# Fitting a minibinder to a cold-shock protein

The surface in question belonged to a cold-shock protein. It combined nonpolar side chains from several helices with neighbouring strands and loops, bordered by charged residues. An 80-residue minibinder of three helices covered it.

Target sequence: MLVTESKRNEAADMTAAKAIKDIVFSYEKSSMETLENIIQDSVQFHVIEQEMLEREYIPKEVKNFFDHNGTCLYRVSSISYKGKVLSERLVFADTSLLPRHVKKELENECIPVEELVRQLDTRKNILYQGYQPSGHILELFDGCSVESHIYPTRKYQIVSKCKCLFYICEVFHAKHIYEVMECKEKDAKERTFTS

Starting binder: SREEEERIIDILEDVTEEEAVEYIEENADSGMTLKEMVEDFVDRVRDILKERGLWEEEMEDYLRYFVRFSLVILLVIRNQ

Co-folded model of the target and the binder:
């Protein structure tokens, strides 16, 4: 009895730990979908910076995924809630592999990569899920707003026909997410009290 | 150093994830605020780390970030 209950509790604990990683780090959902599910409200997407980078400026970690000597598109974007940044995303893209209309939409700097790839026959390949120290983040993502010692991080590629179209690194601002949830808790209690 | 940070992160992730599900099951309906649960769970994890001989003063700030994020996510899961 006790051994069976203890083993069941251990399995539940391992499953819950996996469930946390699956919810936050799931490749099935976009960062926006994930964050909207967590905070139960709409979030805002912004492109912070976008440019074409010559190969020598592409990080070594990223170069290995692209087969050419040419340039890559580089994009930094953020997702925020009422002015508070919840996540930041770094994207590298081989635009030479994209259909013309997709490349044009990407150049317009208005649309998340997830919406662009819905038009394409692609899949995500998970490269990393975990927590990274701020120092590791800055090596790849030096424009990131670093306020914390660690960041929940996911890295993945988007592939079509065995070719990498996108390399993506996302970092989550766990501190800001917590602060949003704490504020929503306080607001809910105040409404209950006053109504 | 990075090697020290990575070791600290691994220890904290392992212990926090081991304890968080039971903590939520026992305390989510207790009437505590999220902030109160965070501080209480930080104390519990610190005590466990001390009992295991794993606690280091450098862990304090890292522990709080792990606890905050883990509890928020688990409460979201519980409320679904």
């Amino acid at each position: 009895m006790l051994v069976t209950e203890s083993k069941r509790n251990e399995a539940a604990d391992m499953t819950a730990a996996k469930a946390i990683k699956d919810i936050v780090f799931s490749y099935e959902k976009s960062s926006m979908e994930t964050l909207e599910n967590i905070i139960q409200d709409s979030v805002q997407f912004h492109v912070i910076e976008q440019e074409m980078l010559e190969r020598e400026y592409i990080p070594k970690e990223v170069k290995n995924f692209f087969d050419h000597n040419g340039t890559c598109l580089y994009r930094v974007s953020s997702i925020s809630y009422k002015g508070k940044v919840l996540s930041e995303r770094l994207v590298f893209a081989d635009t030479s592999l994209l259909p013309r209309h997709v490349k044009k939409e990407l150049e317009n700097e208005c649309i998340p990569v997830e919406e662009l790839v819905r038009q394409l026959d692609t899949r995500k390949n998970i490269l990393y899920q975990g927590y990274q120290p701020s120092g590791h983040i800055l090596e790849l993502f030096d424009g990131c707003s670093v306020e914390s010692h660690i960041y929940p991080t996911r890295k993945y590629q988007i592939v079509s026909k065995c070719k990498c179209l996108f390399y993506i690194c996302e970092v989550f601002h766990a501190k800001h997410i917590y602060e949003v949830m704490e504020c929503k808790e306080k607001d809910a209690k105040e409404r209950t009290f006053t109504s | 150093s990075r090697e020290e940070e990575e070791r600290i992160i691994d220890i904290l992730e392992d212990v926090t994830e081991e304890e968080a599900v039971e903590y939520i099951e026992e305390n989510a309906d207790s009437g505590m605020t999220l902030k109160e649960m965070v501080e209480d769970f930080v104390d519990r994890v610190r005590d466990i780390l001390k009992e295991r001989g794993l606690w280091e003063e450098e862990m304090e700030d890292y522990l709080r970030y792990f606890v905050r994020f883990s509890l928020v996510i688990l409460l979201v899961i519980r409320n679904q």

Nothing was measured in a laboratory: the structures were predicted, and each outcome was a computed judgement of the interface. Every variant was made by mutating the best binder so far, called the parent, and was compared with it.

## 1. Positions 2 and 69

With asparagine in place of Arg2 and tyrosine in place of Phe69, the modelled interface deteriorated sharply. Arg2 had formed a salt bridge with the target's Glu139, while Phe69 had nestled among its Val24, Tyr131, Pro152 and Ala174. No reliable pose emerged, and either the lost charge or the added hydroxyl could have been responsible.

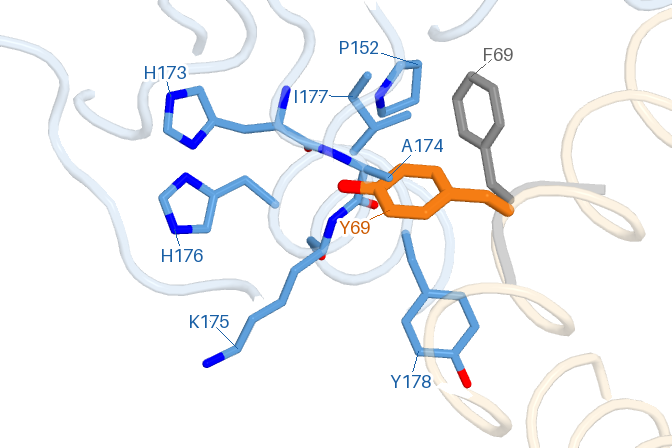
Tyrosine in place of Phe69, overlaid on the parent's pose near Pro152 and Ala174, with the old side chain gray, the new one orange and target residues blue. Throughout, dashed lines are the polar contacts of just the one model drawn; the description keeps to bonds found in a majority of the models.

## 2. Positions 34 and 77

Phenylalanine in place of Leu34, with valine in place of Ile77, ranked far lower. Leu34 had rested against the target's Tyr178 and Met181, and Ile77 against its Ile23. The ring may have crowded one site or valine underfilled the other, but the binder's placement was too uncertain to tell.

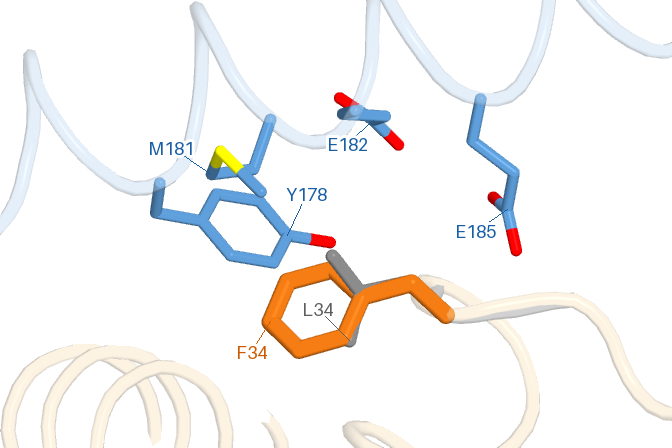
Phenylalanine in place of Leu34, overlaid on the parent's pose beside target Tyr178 and Met181.

## 3. Positions 21 and 34

Histidine in place of Val21 and valine in place of Leu34 made the modelled interaction much weaker, again without a dependable pose. Val21 had touched the target's Ala16. Both a larger and a smaller residue had now fared poorly at binder position 34, suggesting a fit specific to leucine, although neither was tested alone.

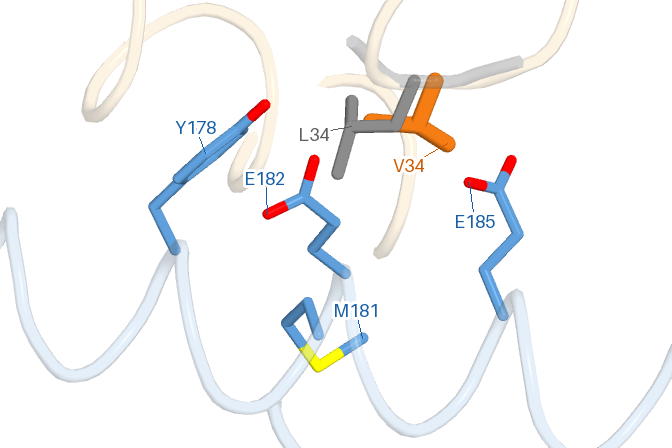
Valine in place of Leu34, overlaid on the parent's pose beside target Tyr178 and Met181.

## 4. Positions 6 and 80

The variant with isoleucine in place of Glu6 and threonine in place of Gln80 ranked far lower. Glu6 had hydrogen-bonded to the target's His136, and Gln80 to its Asn37. Isoleucine cannot make such a side-chain bond and threonine has less reach, but no trustworthy complex was available to check either explanation.

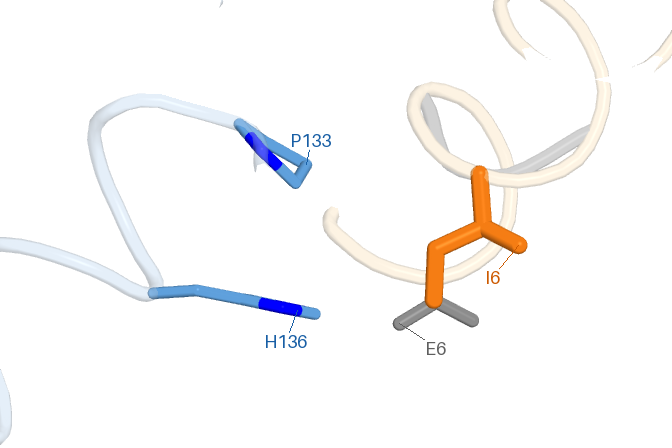
Isoleucine in place of Glu6, overlaid on the parent's pose near target Pro133 and His136.

## 5. Position 61

With isoleucine in place of Asp61, the modelled interface deteriorated severely and the pose became uncertain. Asp61 had only grazed the target's His149, so the contacts did not explain an effect this large.

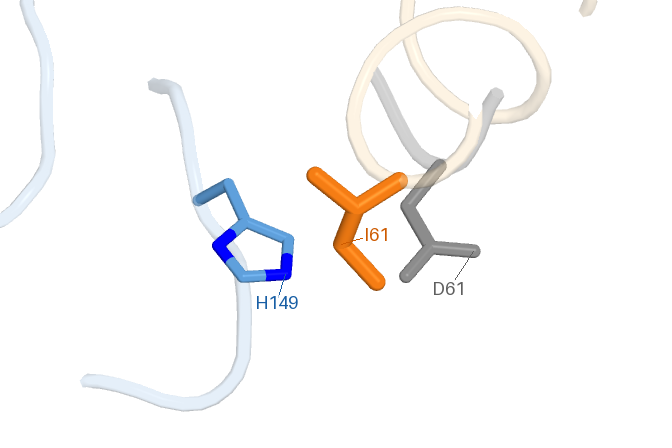
Isoleucine in place of Asp61, overlaid on the parent's pose beside target His149.

## 6. Positions 9 and 62

Valine in place of Ile9, together with phenylalanine in place of Tyr62, made the modelled interaction weaker. Phe62 kept tyrosine's contacts with the target's His149 and Ile150. Ile9 had packed against target Pro133 and Ile150, whereas the shorter valine only brushed Tyr131 and Ile150. Looser packing seemed the likelier cause, though the missing hydroxyl could also have mattered.

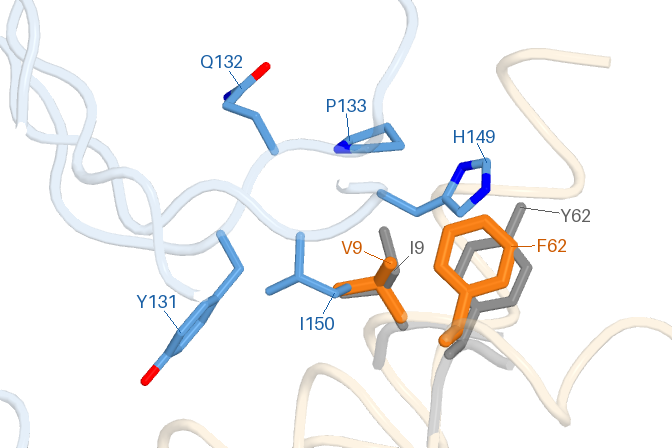
Valine in place of Ile9 and phenylalanine in place of Tyr62, near target Pro133, His149 and Ile150.

## 7. Position 68

With glutamine in place of Arg68, the modelled interface improved greatly. Both side chains lay against the target's Tyr178. Elsewhere, binder Lys35 gained contact with target Glu182, and binder Glu6 lost its hydrogen bond to target His136. Removing a positive charge near the target's Lys175 may have relieved repulsion. This variant became the parent.

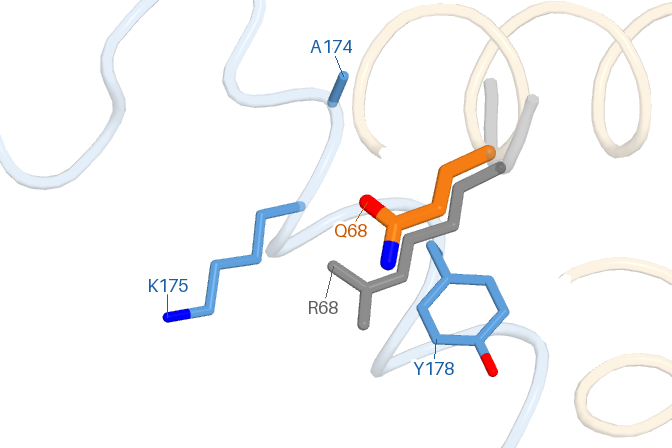
Glutamine in place of Arg68, beside target Ala174, Lys175 and Tyr178.

## 8. Positions 61 and 76

Isoleucine in place of Asp61, now paired with alanine in place of Val76, ranked higher. The two positions stayed in contact with the target's His149 and Ile38, respectively. Binder Phe69 lost contact with target Tyr131, and binder Gln80 its bond to target Asn37, so the contacts offered no clear reason for the gain.

Isoleucine at 61 had fared very poorly in the starting binder, so its effect apparently depended on the surrounding sequence. Both mutations were carried forward.

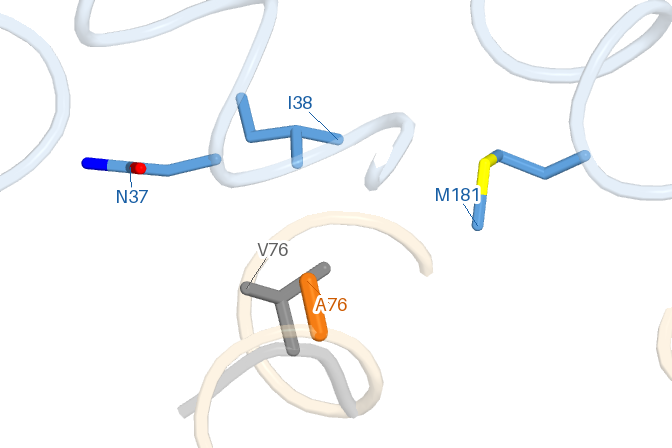
Alanine in place of Val76, near target Asn37, Ile38 and Met181.

## 9. Positions 5 and 52

The modelled interaction got weaker with tryptophan in place of Glu5 and isoleucine in place of Arg52. Neither residue at 52 had lasting contact with the target. Tryptophan spread across target Tyr131, Gln132 and Pro133 but gave up glutamate's hydrogen bond to His136. Binder Arg2 lost its salt bridge and Ile9 its contact with target Pro133, suggesting that the bulky ring disturbed its neighbours.

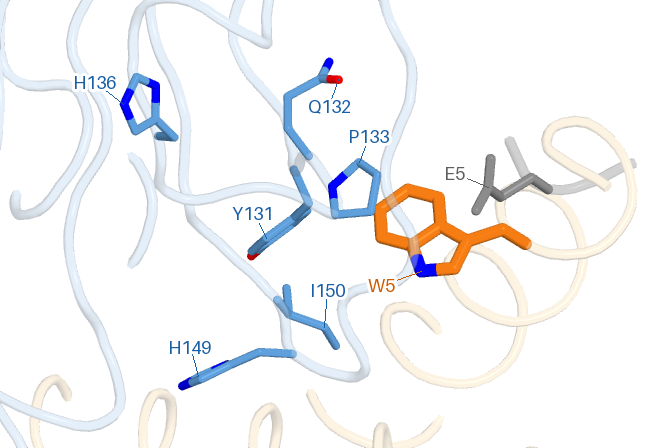
Tryptophan in place of Glu5, near target Tyr131, Gln132, Pro133 and His136.

## 10. Position 13

Aspartate in place of Glu13 left the modelled interface about as good as before. The shorter acid kept the salt bridge to the target's Lys21 and the packing against its Tyr131, so either length seemed to serve. The parent was retained.

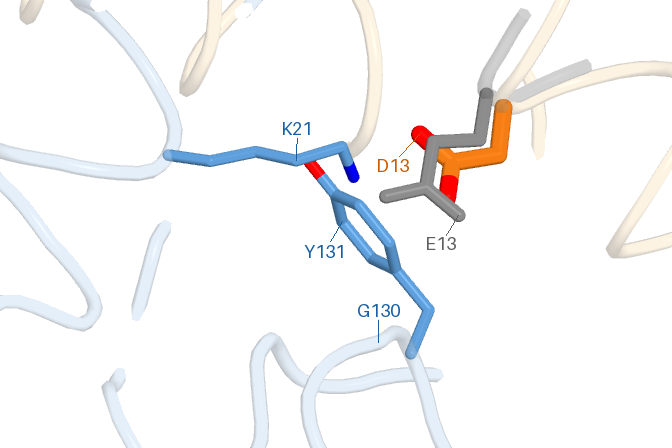
Aspartate in place of Glu13, beside target Lys21 and Tyr131.

## 11. Positions 5 and 69

Arginine in place of Glu5, with tyrosine in place of Phe69, ranked far lower and yielded no credible pose. Arginine reversed the charge of a residue bonded to the target's His136. Tyrosine had now appeared in two steep declines, plausibly because its hydroxyl suited the nonpolar pocket poorly, though it was never tried alone.

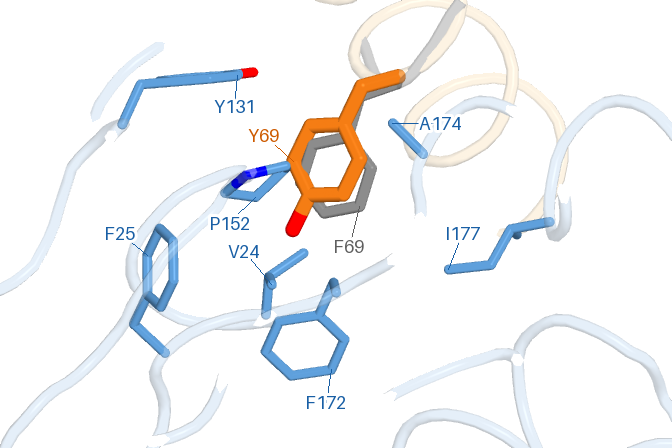
Tyrosine in place of Phe69, overlaid on the parent's pose near target Val24, Pro152 and Ala174.

## 12. Positions 17 and 61

With proline in place of Glu17 and alanine in place of Ile61, the modelled interface deteriorated. Proline kept glutamate's contact with the target's Ile20 and added Ala16 and Ala17, while alanine scarcely reached His149. Binder Arg2 stopped packing against target His136, and Glu5 lost its bond to it. Proline, which lacks a backbone amide hydrogen, may have distorted the first helix.

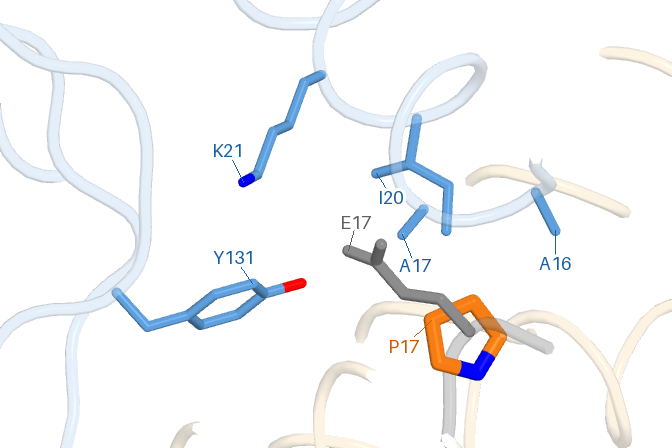
Proline in place of Glu17, near target Ala16, Ala17 and Ile20.

## 13. Positions 17 and 52

Proline in place of Glu17, this time with phenylalanine in place of Arg52, also ranked lower. Position 52 stayed clear of the target, and proline touched target Ala16 and Ile20. The same contacts with target His136 disappeared, which strengthened the suspicion about proline without proving it.

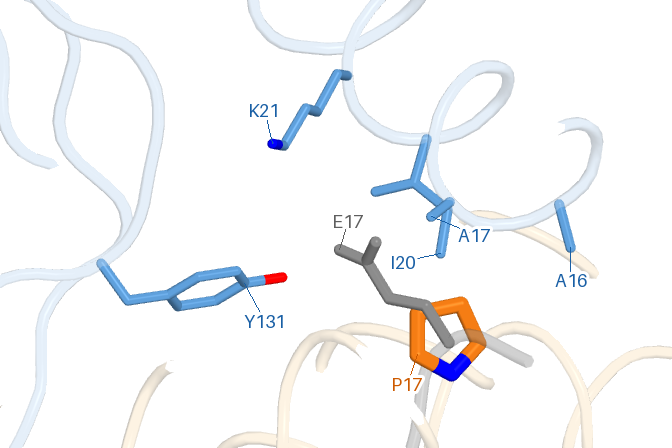
Proline in place of Glu17, beside target Ala16, Ile20 and Lys21.

## 14. Positions 61 and 68

Glutamine in place of Ile61 and tyrosine in place of Gln68 left the modelled interaction essentially unchanged. Gln61 made only glancing contact with the target's His149, while Tyr68 extended beyond target Tyr178 to Ala174 and Lys175. A loss and a gain may have cancelled, or both positions were tolerant. Neither mutation was kept.

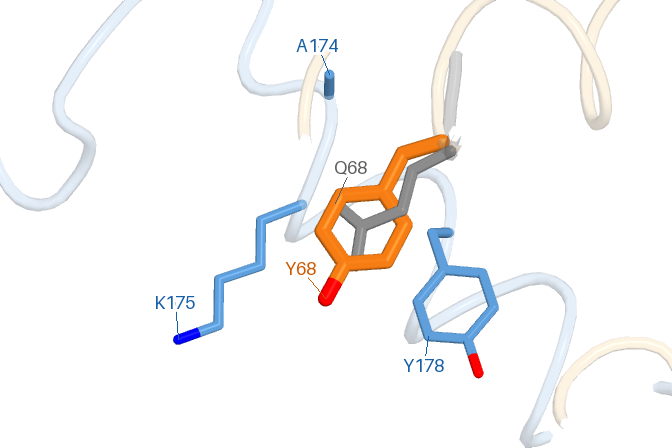
Tyrosine in place of Gln68, beside target Ala174, Lys175 and Tyr178.

## 15. Positions 2 and 68

The variant with histidine in place of Arg2 and aspartate in place of Gln68 ranked level with the parent, which was retained. Histidine gave up arginine's contacts with the target's His136 and Glu139, while Asp68 touched target Ala174 as well as Tyr178. Unless aspartate compensated, Arg2 was dispensable. The result also fitted the idea that position 68 chiefly needed to avoid positive charge.

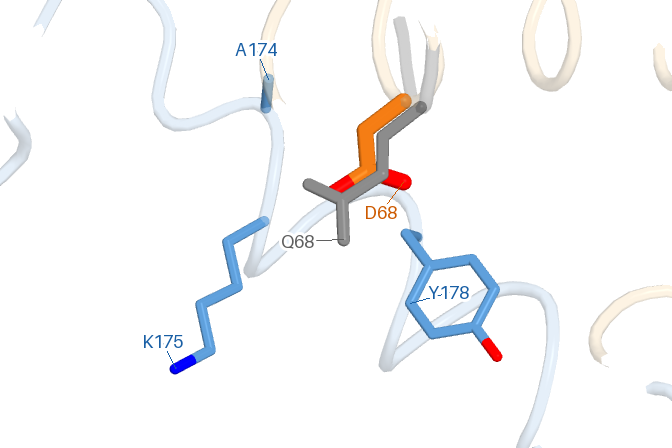
Aspartate in place of Gln68, beside target Ala174, Lys175 and Tyr178.

## 16. Position 35

With arginine in place of Lys35, the modelled interface held steady. Simple packing against the target's Glu182 became a salt bridge, but water may have competed with this pairing at the edge of the site. Lysine stayed.

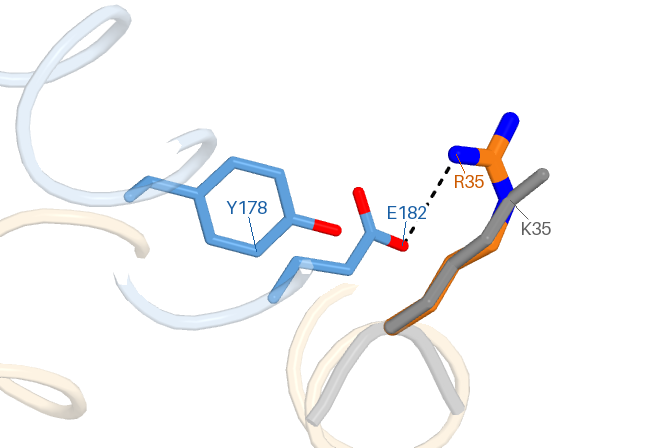
Arginine in place of Lys35, near target Tyr178 and Glu182.

## 17. Positions 17 and 69

Methionine in place of Glu17 and isoleucine in place of Phe69 made the modelled interaction much weaker. Methionine kept contact with the target's Ile20 and added Ala17. Ile69 touched target Tyr131 and Ala174 but lost Val24 and Pro152, and binder Ile73 lost target Ile38. The branched side chain probably filled the pocket less well than the ring, though methionine may have contributed.

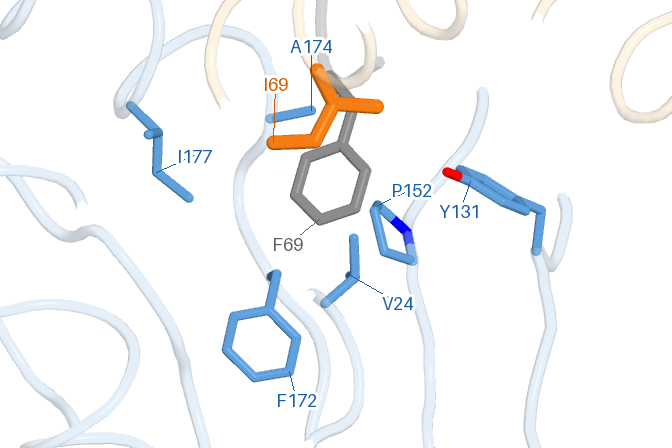
Isoleucine in place of Phe69, among target Val24, Tyr131, Pro152 and Ala174.

## 18. Position 42

Glutamine in place of Val42 ranked about the same and was not adopted. Neither side chain made sustained contact with the target. Binder Glu5 lost its bond to target His136, and Lys35 its contact with target Glu182, apparently at little cost.

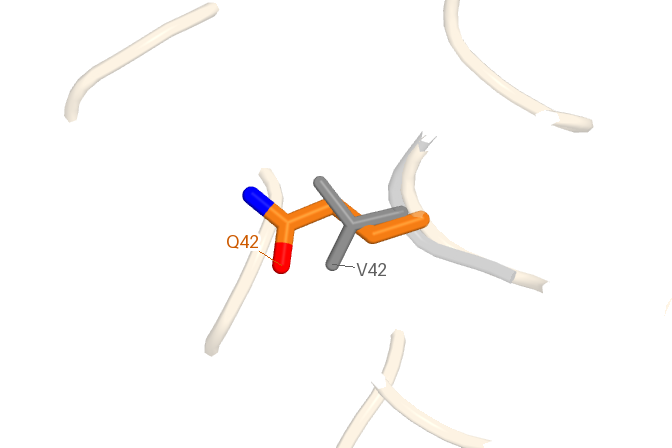
Glutamine in place of Val42, with no target residue close enough to be drawn.

## What the predictions favored

The best design was variant 8, with glutamine in place of Arg68, isoleucine in place of Asp61 and alanine in place of Val76. It ranked far above the start, and its interface was predicted with confidence.

Final binder: SREEEERIIDILEDVTEEEAVEYIEENADSGMTLKEMVEDFVDRVRDILKERGLWEEEMEIYLRYFVQFSLVILLAIRNQ

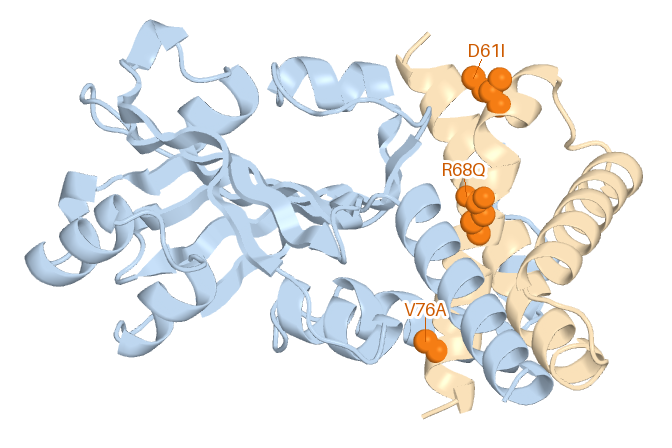
The final complex, with the target pale blue, the binder pale orange and the side chains that differ from the start as orange spheres.

The predictions favored a largely nonpolar face on the binder's third helix. Phe69 sat against target Val24, Pro152 and Ala174, while Tyr62, Tyr65 and Phe66 gathered around target Ile150. Binder Ile73, Leu74, Ala76 and Ile77 covered the patch formed by target Ile20, Ile23, Val24 and Ile38. From the other helices, Ile9 reached target Pro133 and Ile150, and Leu34 met target Tyr178 and Met181.

The clearest preference was against arginine at binder position 68, where glutamine served well and tyrosine or aspartate appeared acceptable. Either acid suited position 13, opposite target Lys21, while a new salt bridge at 35 added nothing evident. On the less certain evidence of paired mutations, the predictions favored keeping Phe69, Leu34 and Ile9, and avoiding proline at 17 and tryptophan or arginine at 5.